# A nanobody against a PTS sugar transporter subunit IIA

The target was subunit IIA of a PTS sugar transporter from Erysipelotrichaceae, part of the bacterial system that couples sugar uptake to phosphorylation. The site was a mostly helical surface of mixed nonpolar and charged residues, bordered by loops.

Target sequence: MNVGMILISHGEFAKAALGSAEMIAGPQEQIIALALTEDKSLETLESEIVEAYQTLMKENDQVLALCDIYGGTPFNALLKTMLKGTPILAYTGLSLPLLIDLIFSRNTMNSMDELKKHILETQNMVLKEIELPSFDDEDEED

Starting nanobody: QVQLQESGGGLVQAGGSLRLSCAASGNTSIRYGMGWYRQAPGKEREFVAAIYIFGTTRYADSVKGRFTISRDNAKNTVYLQMNSLKPEDTAVYYCASGNQQYWGQGTQVTVSS

All structures were modeled, so every binding effect should be read as a prediction, not a measurement. Numbering runs sequentially along each chain rather than by an antibody scheme. Each candidate was built on the current lead, the best design up to that point.

## CDR3 and the tip of CDR2

The first candidate changed Q to G at position 100 in the binder's CDR3, where the glutamine only grazed target N107. After this mutation, the binder showed a predicted gain in affinity over the starting design. The glycine made no lasting contact, but target F104 traded binder Y32 and N99 for binder A50. A more flexible loop may have let the nanobody settle differently around that ring. G100 was carried forward.

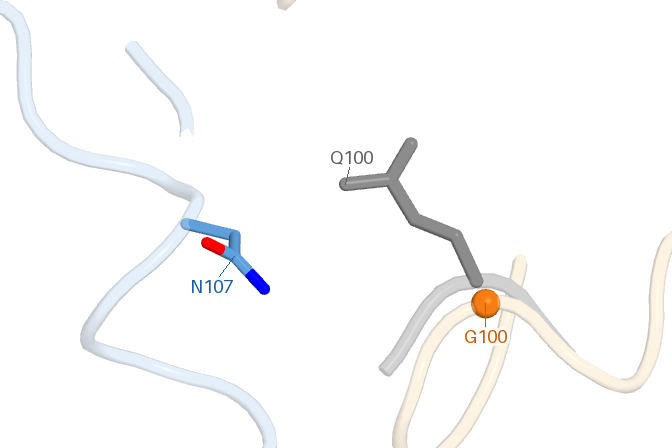
Q to G at position 100 near target N107, with the old side chain in gray, the new one in orange and target residues in blue. Throughout, dashed lines are the polar contacts of just the one model drawn; some don't hold up in repeat predictions, and the text doesn't count them.

Next came F to L at position 54 in CDR2, whose ring lay against target P97, T122, M125 and V126. The takeaway was that predicted binding deteriorated. Leucine no longer reached T122, and binder T56 lost target M125. Despite new contacts from binder Y52 and I53, the smaller side chain probably covered this largely nonpolar patch less well.

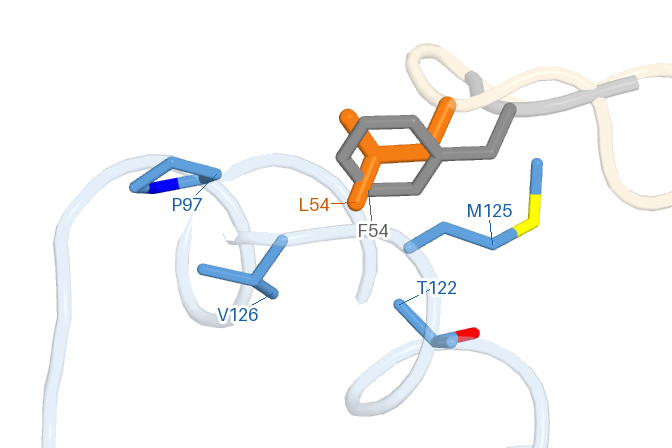
F to L at position 54, with target P97, T122, M125 and V126.

The neighboring mutation, I to P at position 53, replaced a side chain resting on target D101. With proline in place, the target was predicted to be engaged worse than by the current lead. Proline added target I100, but binder F54 left T122 and M125 for D101, and binder T56 also lost M125. The constrained backbone may have turned the loop away from its patch.

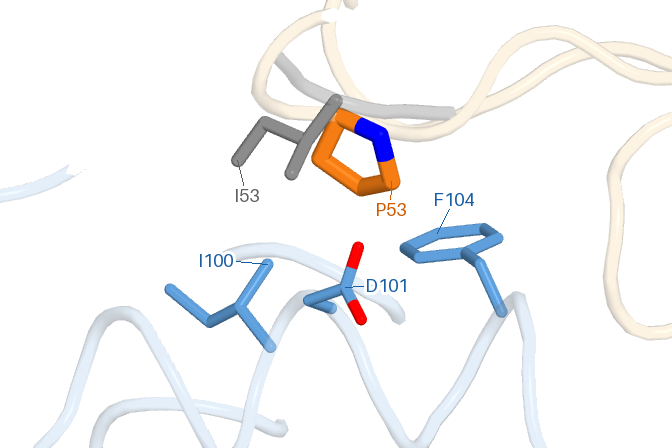
I to P at position 53, with target I100, D101 and F104.

## Around target F104 and A25

One candidate combined G to S at position 33 in CDR1 with G to S at position 98 in CDR3. Both glycines had lightly brushed target F104. In silico, its affinity declined relative to the current lead. Binder S33 now pressed on F104, while binder A50 and Y52 lost that ring and binder F47 lost target T108. A new hydrogen bond from binder S29 to the backbone of target I24 apparently did not compensate. Crowding seemed likely, though the pair could not show which serine was responsible.

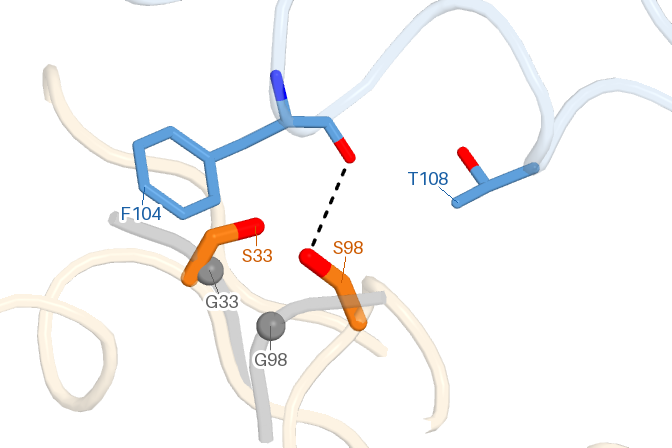
G to S at positions 33 and 98 near target F104 and T108, with the old binder laid onto the new pose.

Another tried N to I at position 99, where asparagine made only glancing contact with target Q28 and I103. After this mutation, the model showed a gain in affinity over the current lead. Isoleucine nestled against target A25 and I103, and its backbone hydrogen-bonded to Q28. A branched hydrocarbon plausibly suited these nonpolar neighbors better than an amide. I99 joined G100 in the lead.

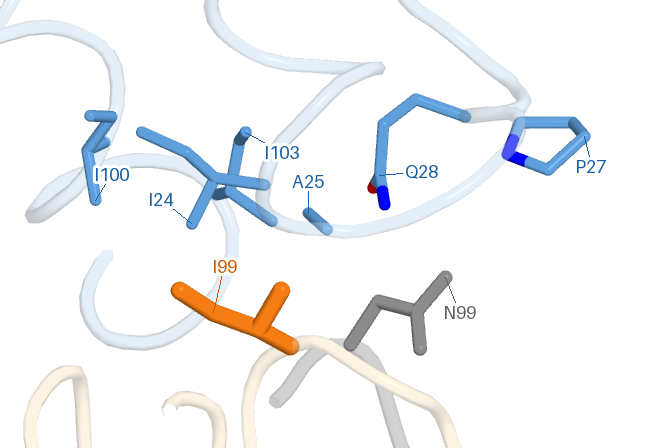
N to I at position 99, with target I24, A25, Q28 and I103.

## Along CDR2

The mutation T to S at position 56 shortened a side chain that met target E121 and M125. Here the takeaway was that predicted binding held about steady. Serine gave up both contacts and only skimmed target H118, suggesting that they contributed little. The lead kept its threonine.

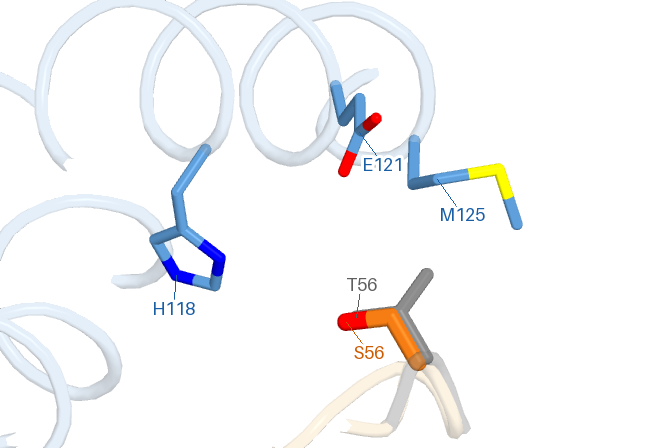
T to S at position 56, with target H118, E121 and M125.

The next candidate paired Y to H at position 52 with I to V at position 53. The tyrosine had contacted target F104, S105 and H118 and hydrogen-bonded to T108, while the isoleucine touched D101. With both in place, modeled engagement was worse than for the current lead. Histidine kept those partners and valine added target I100, although binder T56 lost target M125. The contacts did not clearly explain the decline, and neither mutation was tested alone.

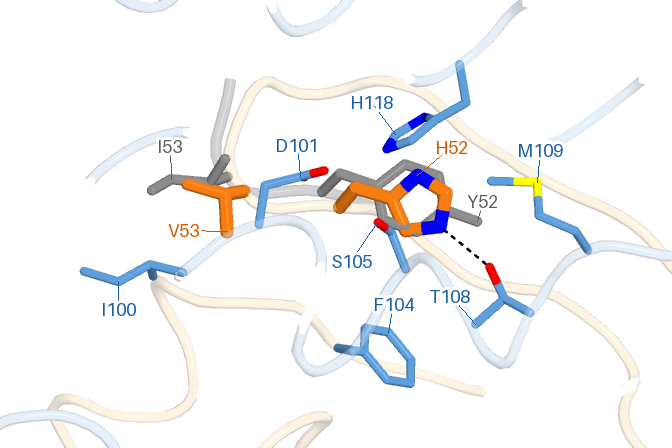
Y to H at position 52 and I to V at position 53, with target D101, F104, S105, T108 and H118.

## Where CDR1 and CDR3 met the target

At position 98, G to R put a long, charged side chain where glycine had just brushed target I103 and F104. In silico, affinity fell far below that of the current lead. Arginine lay against target A25 and hydrogen-bonded to its backbone, while binder I99 lost both A25 and its bond to target Q28. The arginine seemed to have displaced a more useful neighbor.

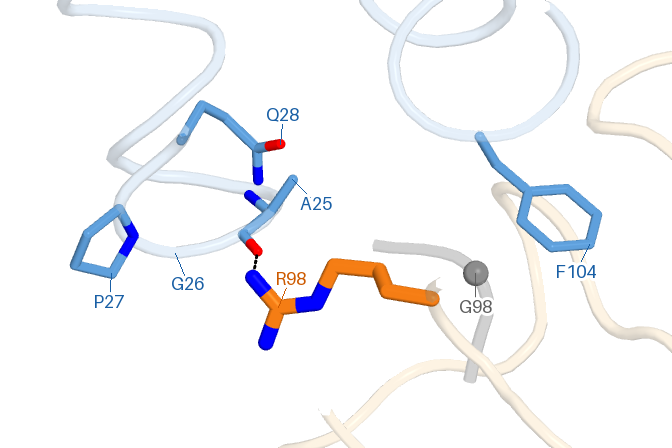
G to R at position 98, with target A25, Q28 and F104.

G to S at position 33 was then tried alone, again replacing the glycine that skimmed target F104. After this mutation, the binder showed a large predicted loss in affinity. Serine hardly touched F104, yet binder A50 and Y52 again lost it, and binder F47 lost target T108. New contacts elsewhere, including a hydrogen bond from binder T56 to target H118, did not rescue it. Even a small side chain here apparently disturbed the fit around F104.

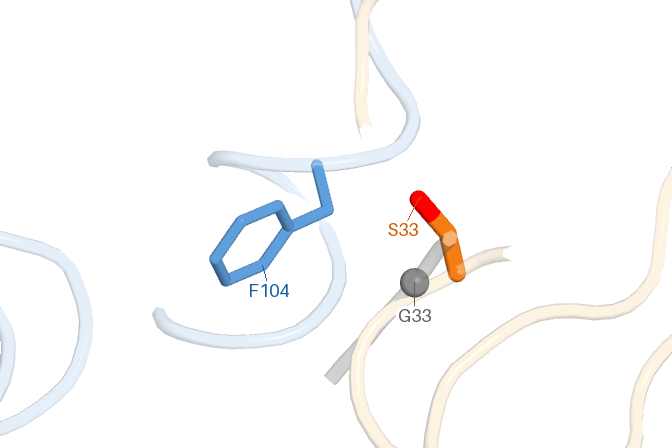
G to S at position 33, beside target F104.

M to D at position 34 came together with I to S at position 99. The methionine had only grazed target F104, while the isoleucine contacted A25, I103 and Q28. The takeaway was that predicted binding deteriorated. Both new residues made only faint contact, and binder Y32 picked up target A25. Lost nonpolar packing at 99 could account for this, as could a charge at 34, which usually faces the nanobody's core.

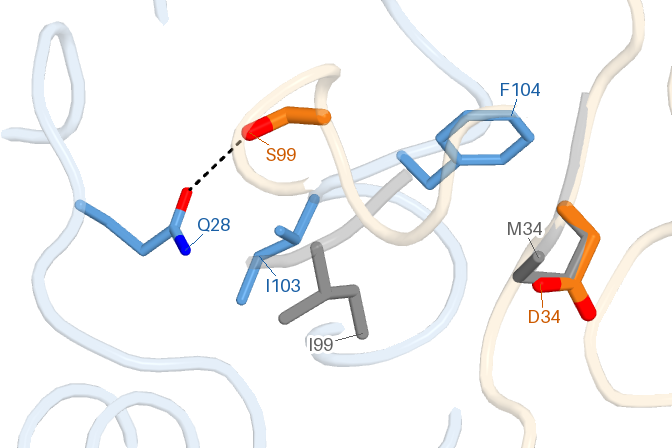
M to D at position 34 and I to S at position 99 near target Q28, I103 and F104, with the old binder laid onto the new pose.

## CDR2 and the adjoining CDR1 surface

T to F at position 56 enlarged the side chain beside target E121 and M125. With phenylalanine in place, the target was predicted to be engaged about as well as by the current lead. The ring kept the same partners, while binder Y52 and R58 gained packing with target T108, and binder R71 reached target D142. Since serine had also made little difference, this position looked tolerant of size. The lead was unchanged.

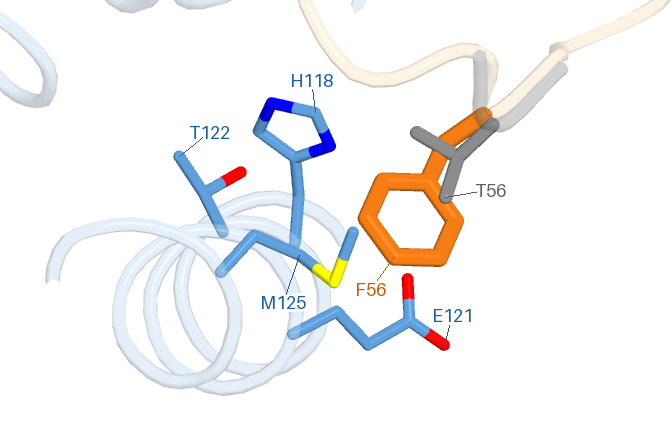
T to F at position 56, with target H118, E121, T122 and M125.

A further candidate joined G to R at position 33, next to target F104, with F to T at position 54, whose ring covered target P97, T122, M125 and V126. Its computed affinity declined sharply relative to the current lead. No reliable binding arrangement emerged, so contacts could not be read. Both positions had resisted milder changes, and either mutation might have been responsible.

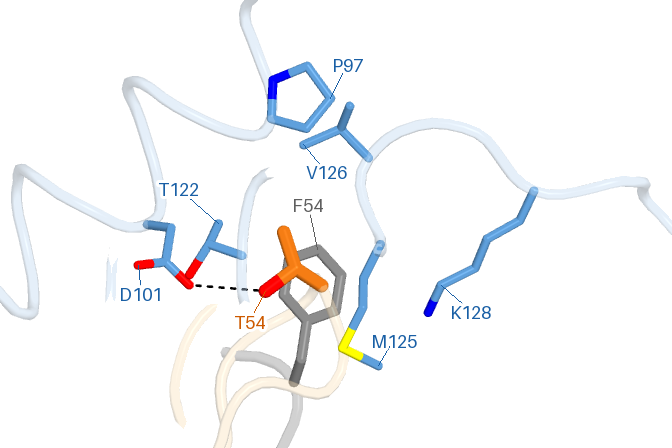
F to T at position 54, one of this candidate's mutations, with target P97, T122, M125 and V126.

G to L at position 33 brought a nonpolar side chain to the spot where glycine skimmed target F104. After this mutation, predicted affinity was far lower than the current lead's. Leucine did contact F104, but the nanobody shifted, separating binder Y32 from target I100, F47 from T108 and A50 from F104. With polar serine and nonpolar leucine both faring poorly, lack of room was a likelier cause than polarity.

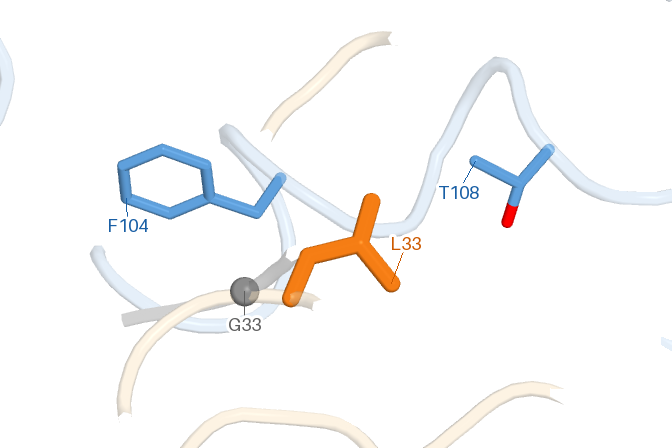
G to L at position 33, with target F104 and T108.

G to R at position 33 was also paired with I to P at position 99, altering the glycine by target F104 and the isoleucine by A25, I103 and Q28. The takeaway was a steep deterioration in predicted binding. Arginine reached target T108, proline held no stable contact, and the nanobody shifted, with the same losses seen for leucine. That resemblance suggested crowding at 33, though losing the isoleucine may have added to it.

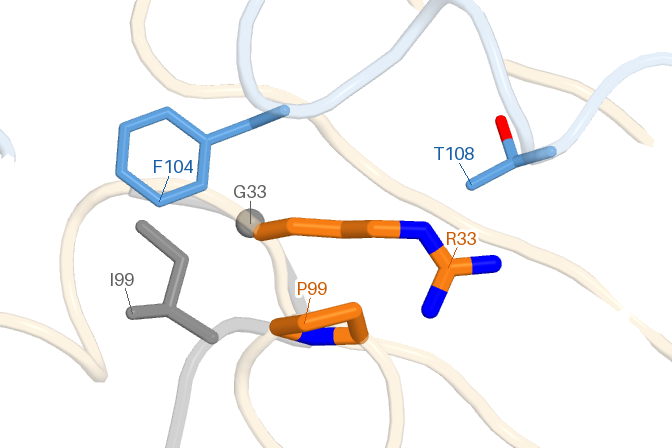
G to R at position 33 and I to P at position 99 near target F104 and T108, with the old binder laid onto the new pose.

## Around the target loop at T108

R to Q at position 58 replaced an arginine that hydrogen-bonded to the backbone of target T108, lay against M109 and formed a salt bridge with E114. With glutamine in place, modeled engagement roughly matched the current lead's. Glutamine kept M109 and hydrogen-bonded to E114. Binder Y52 gained target M109 and the backbone of binder Y59 bonded to target N110, but binder D61 came near the like-charged E114. The salt bridge appeared replaceable, though the mutation was not kept.

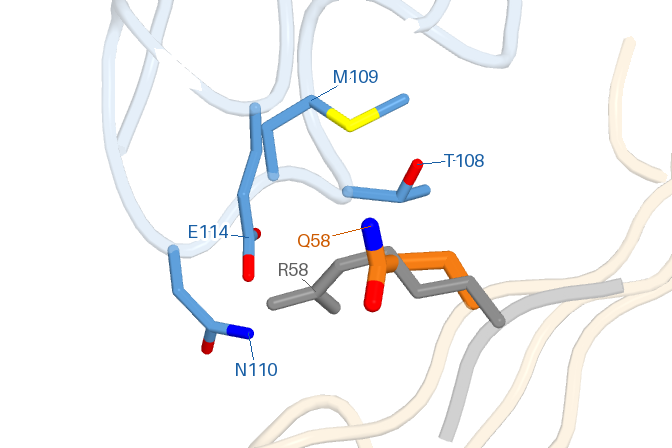
R to Q at position 58, with target T108, M109, N110 and E114.

G to Q at position 35 in CDR1 altered another glycine in faint contact with target F104. In silico, affinity dropped far below the current lead's. The model could not place the binder with confidence. Glutamine may have filled space that F104 needed, but no contacts were available to confirm this.

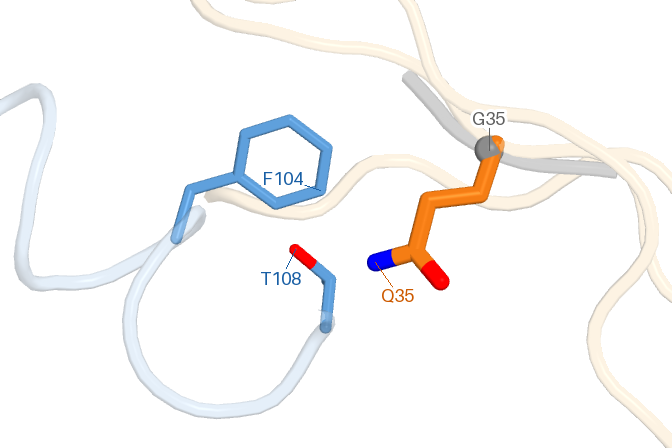
G to Q at position 35, with target F104 and T108.

I to M at position 53 was combined with R to G at position 58. The isoleucine had touched target D101, and the arginine T108, M109 and E114. After these mutations, the binder showed a predicted gain in affinity over the current lead. Methionine lay against target P97 and I100, plausibly better partners for a nonpolar side chain than aspartate. Glycine made no lasting contact, but binder Y52 gained packing with target T108 and M109, and the backbone of binder Y59 bonded to target N110. Removing the arginine may have let that loop approach. Neither mutation could take sole credit, and both were kept.

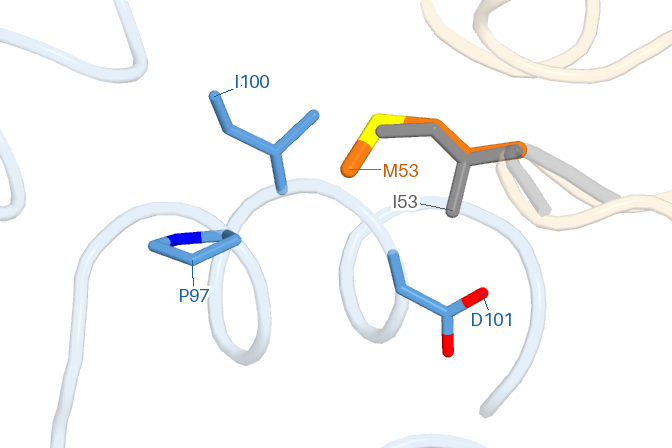
I to M at position 53, one of this candidate's mutations, with target P97, I100 and D101.

## The whole interface

That candidate was the best overall, carrying M53, G58, I99 and G100. Its interface was modeled with confidence, and its predicted binding was far better than the starting design's.

Final nanobody: QVQLQESGGGLVQAGGSLRLSCAASGNTSIRYGMGWYRQAPGKEREFVAAIYMFGTTGYADSVKGRFTISRDNAKNTVYLQMNSLKPEDTAVYYCASGIGQYWGQGTQVTVSS

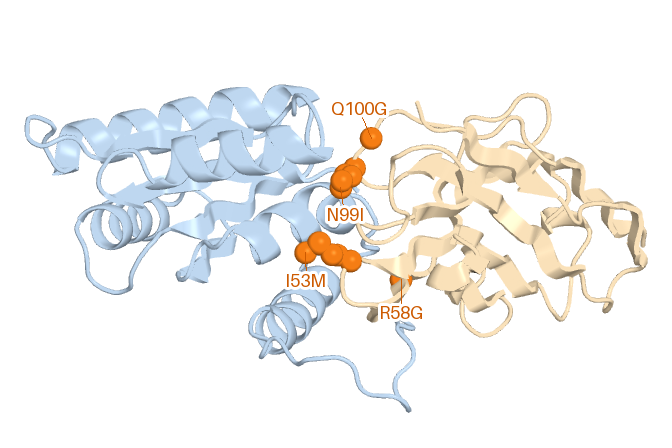
The final complex, with the target in pale blue, the binder in pale orange and side chains that differ from the start as orange spheres.

The predictions favored leaving room for target F104, which sat against binder A50 and Y52. Glycine was preferred at binder positions 33, 35 and 98, where every candidate that added a side chain fared worse, even when it made new contacts.

Around that space, they favored sizable nonpolar or aromatic binder residues: I99 against target I24, A25 and I103, F54 against T122, M125 and V126, and Y52 spanning S105, T108, M109 and H118. Binder M53 against target P97 and I100 was favored in combination with G58, as was glycine at 100 on its own. Position 56 tolerated small and large residues, and 58 did not need a charge. Polar contacts from binder Y59 and D61 to target N110, K64 to E114 and R71 to D142 completed the model but were never tested directly.

The predictions argued against proline at binder position 53, a smaller residue at 54, and above all any bulk that crowded target F104 or pushed binder I99 off its patch.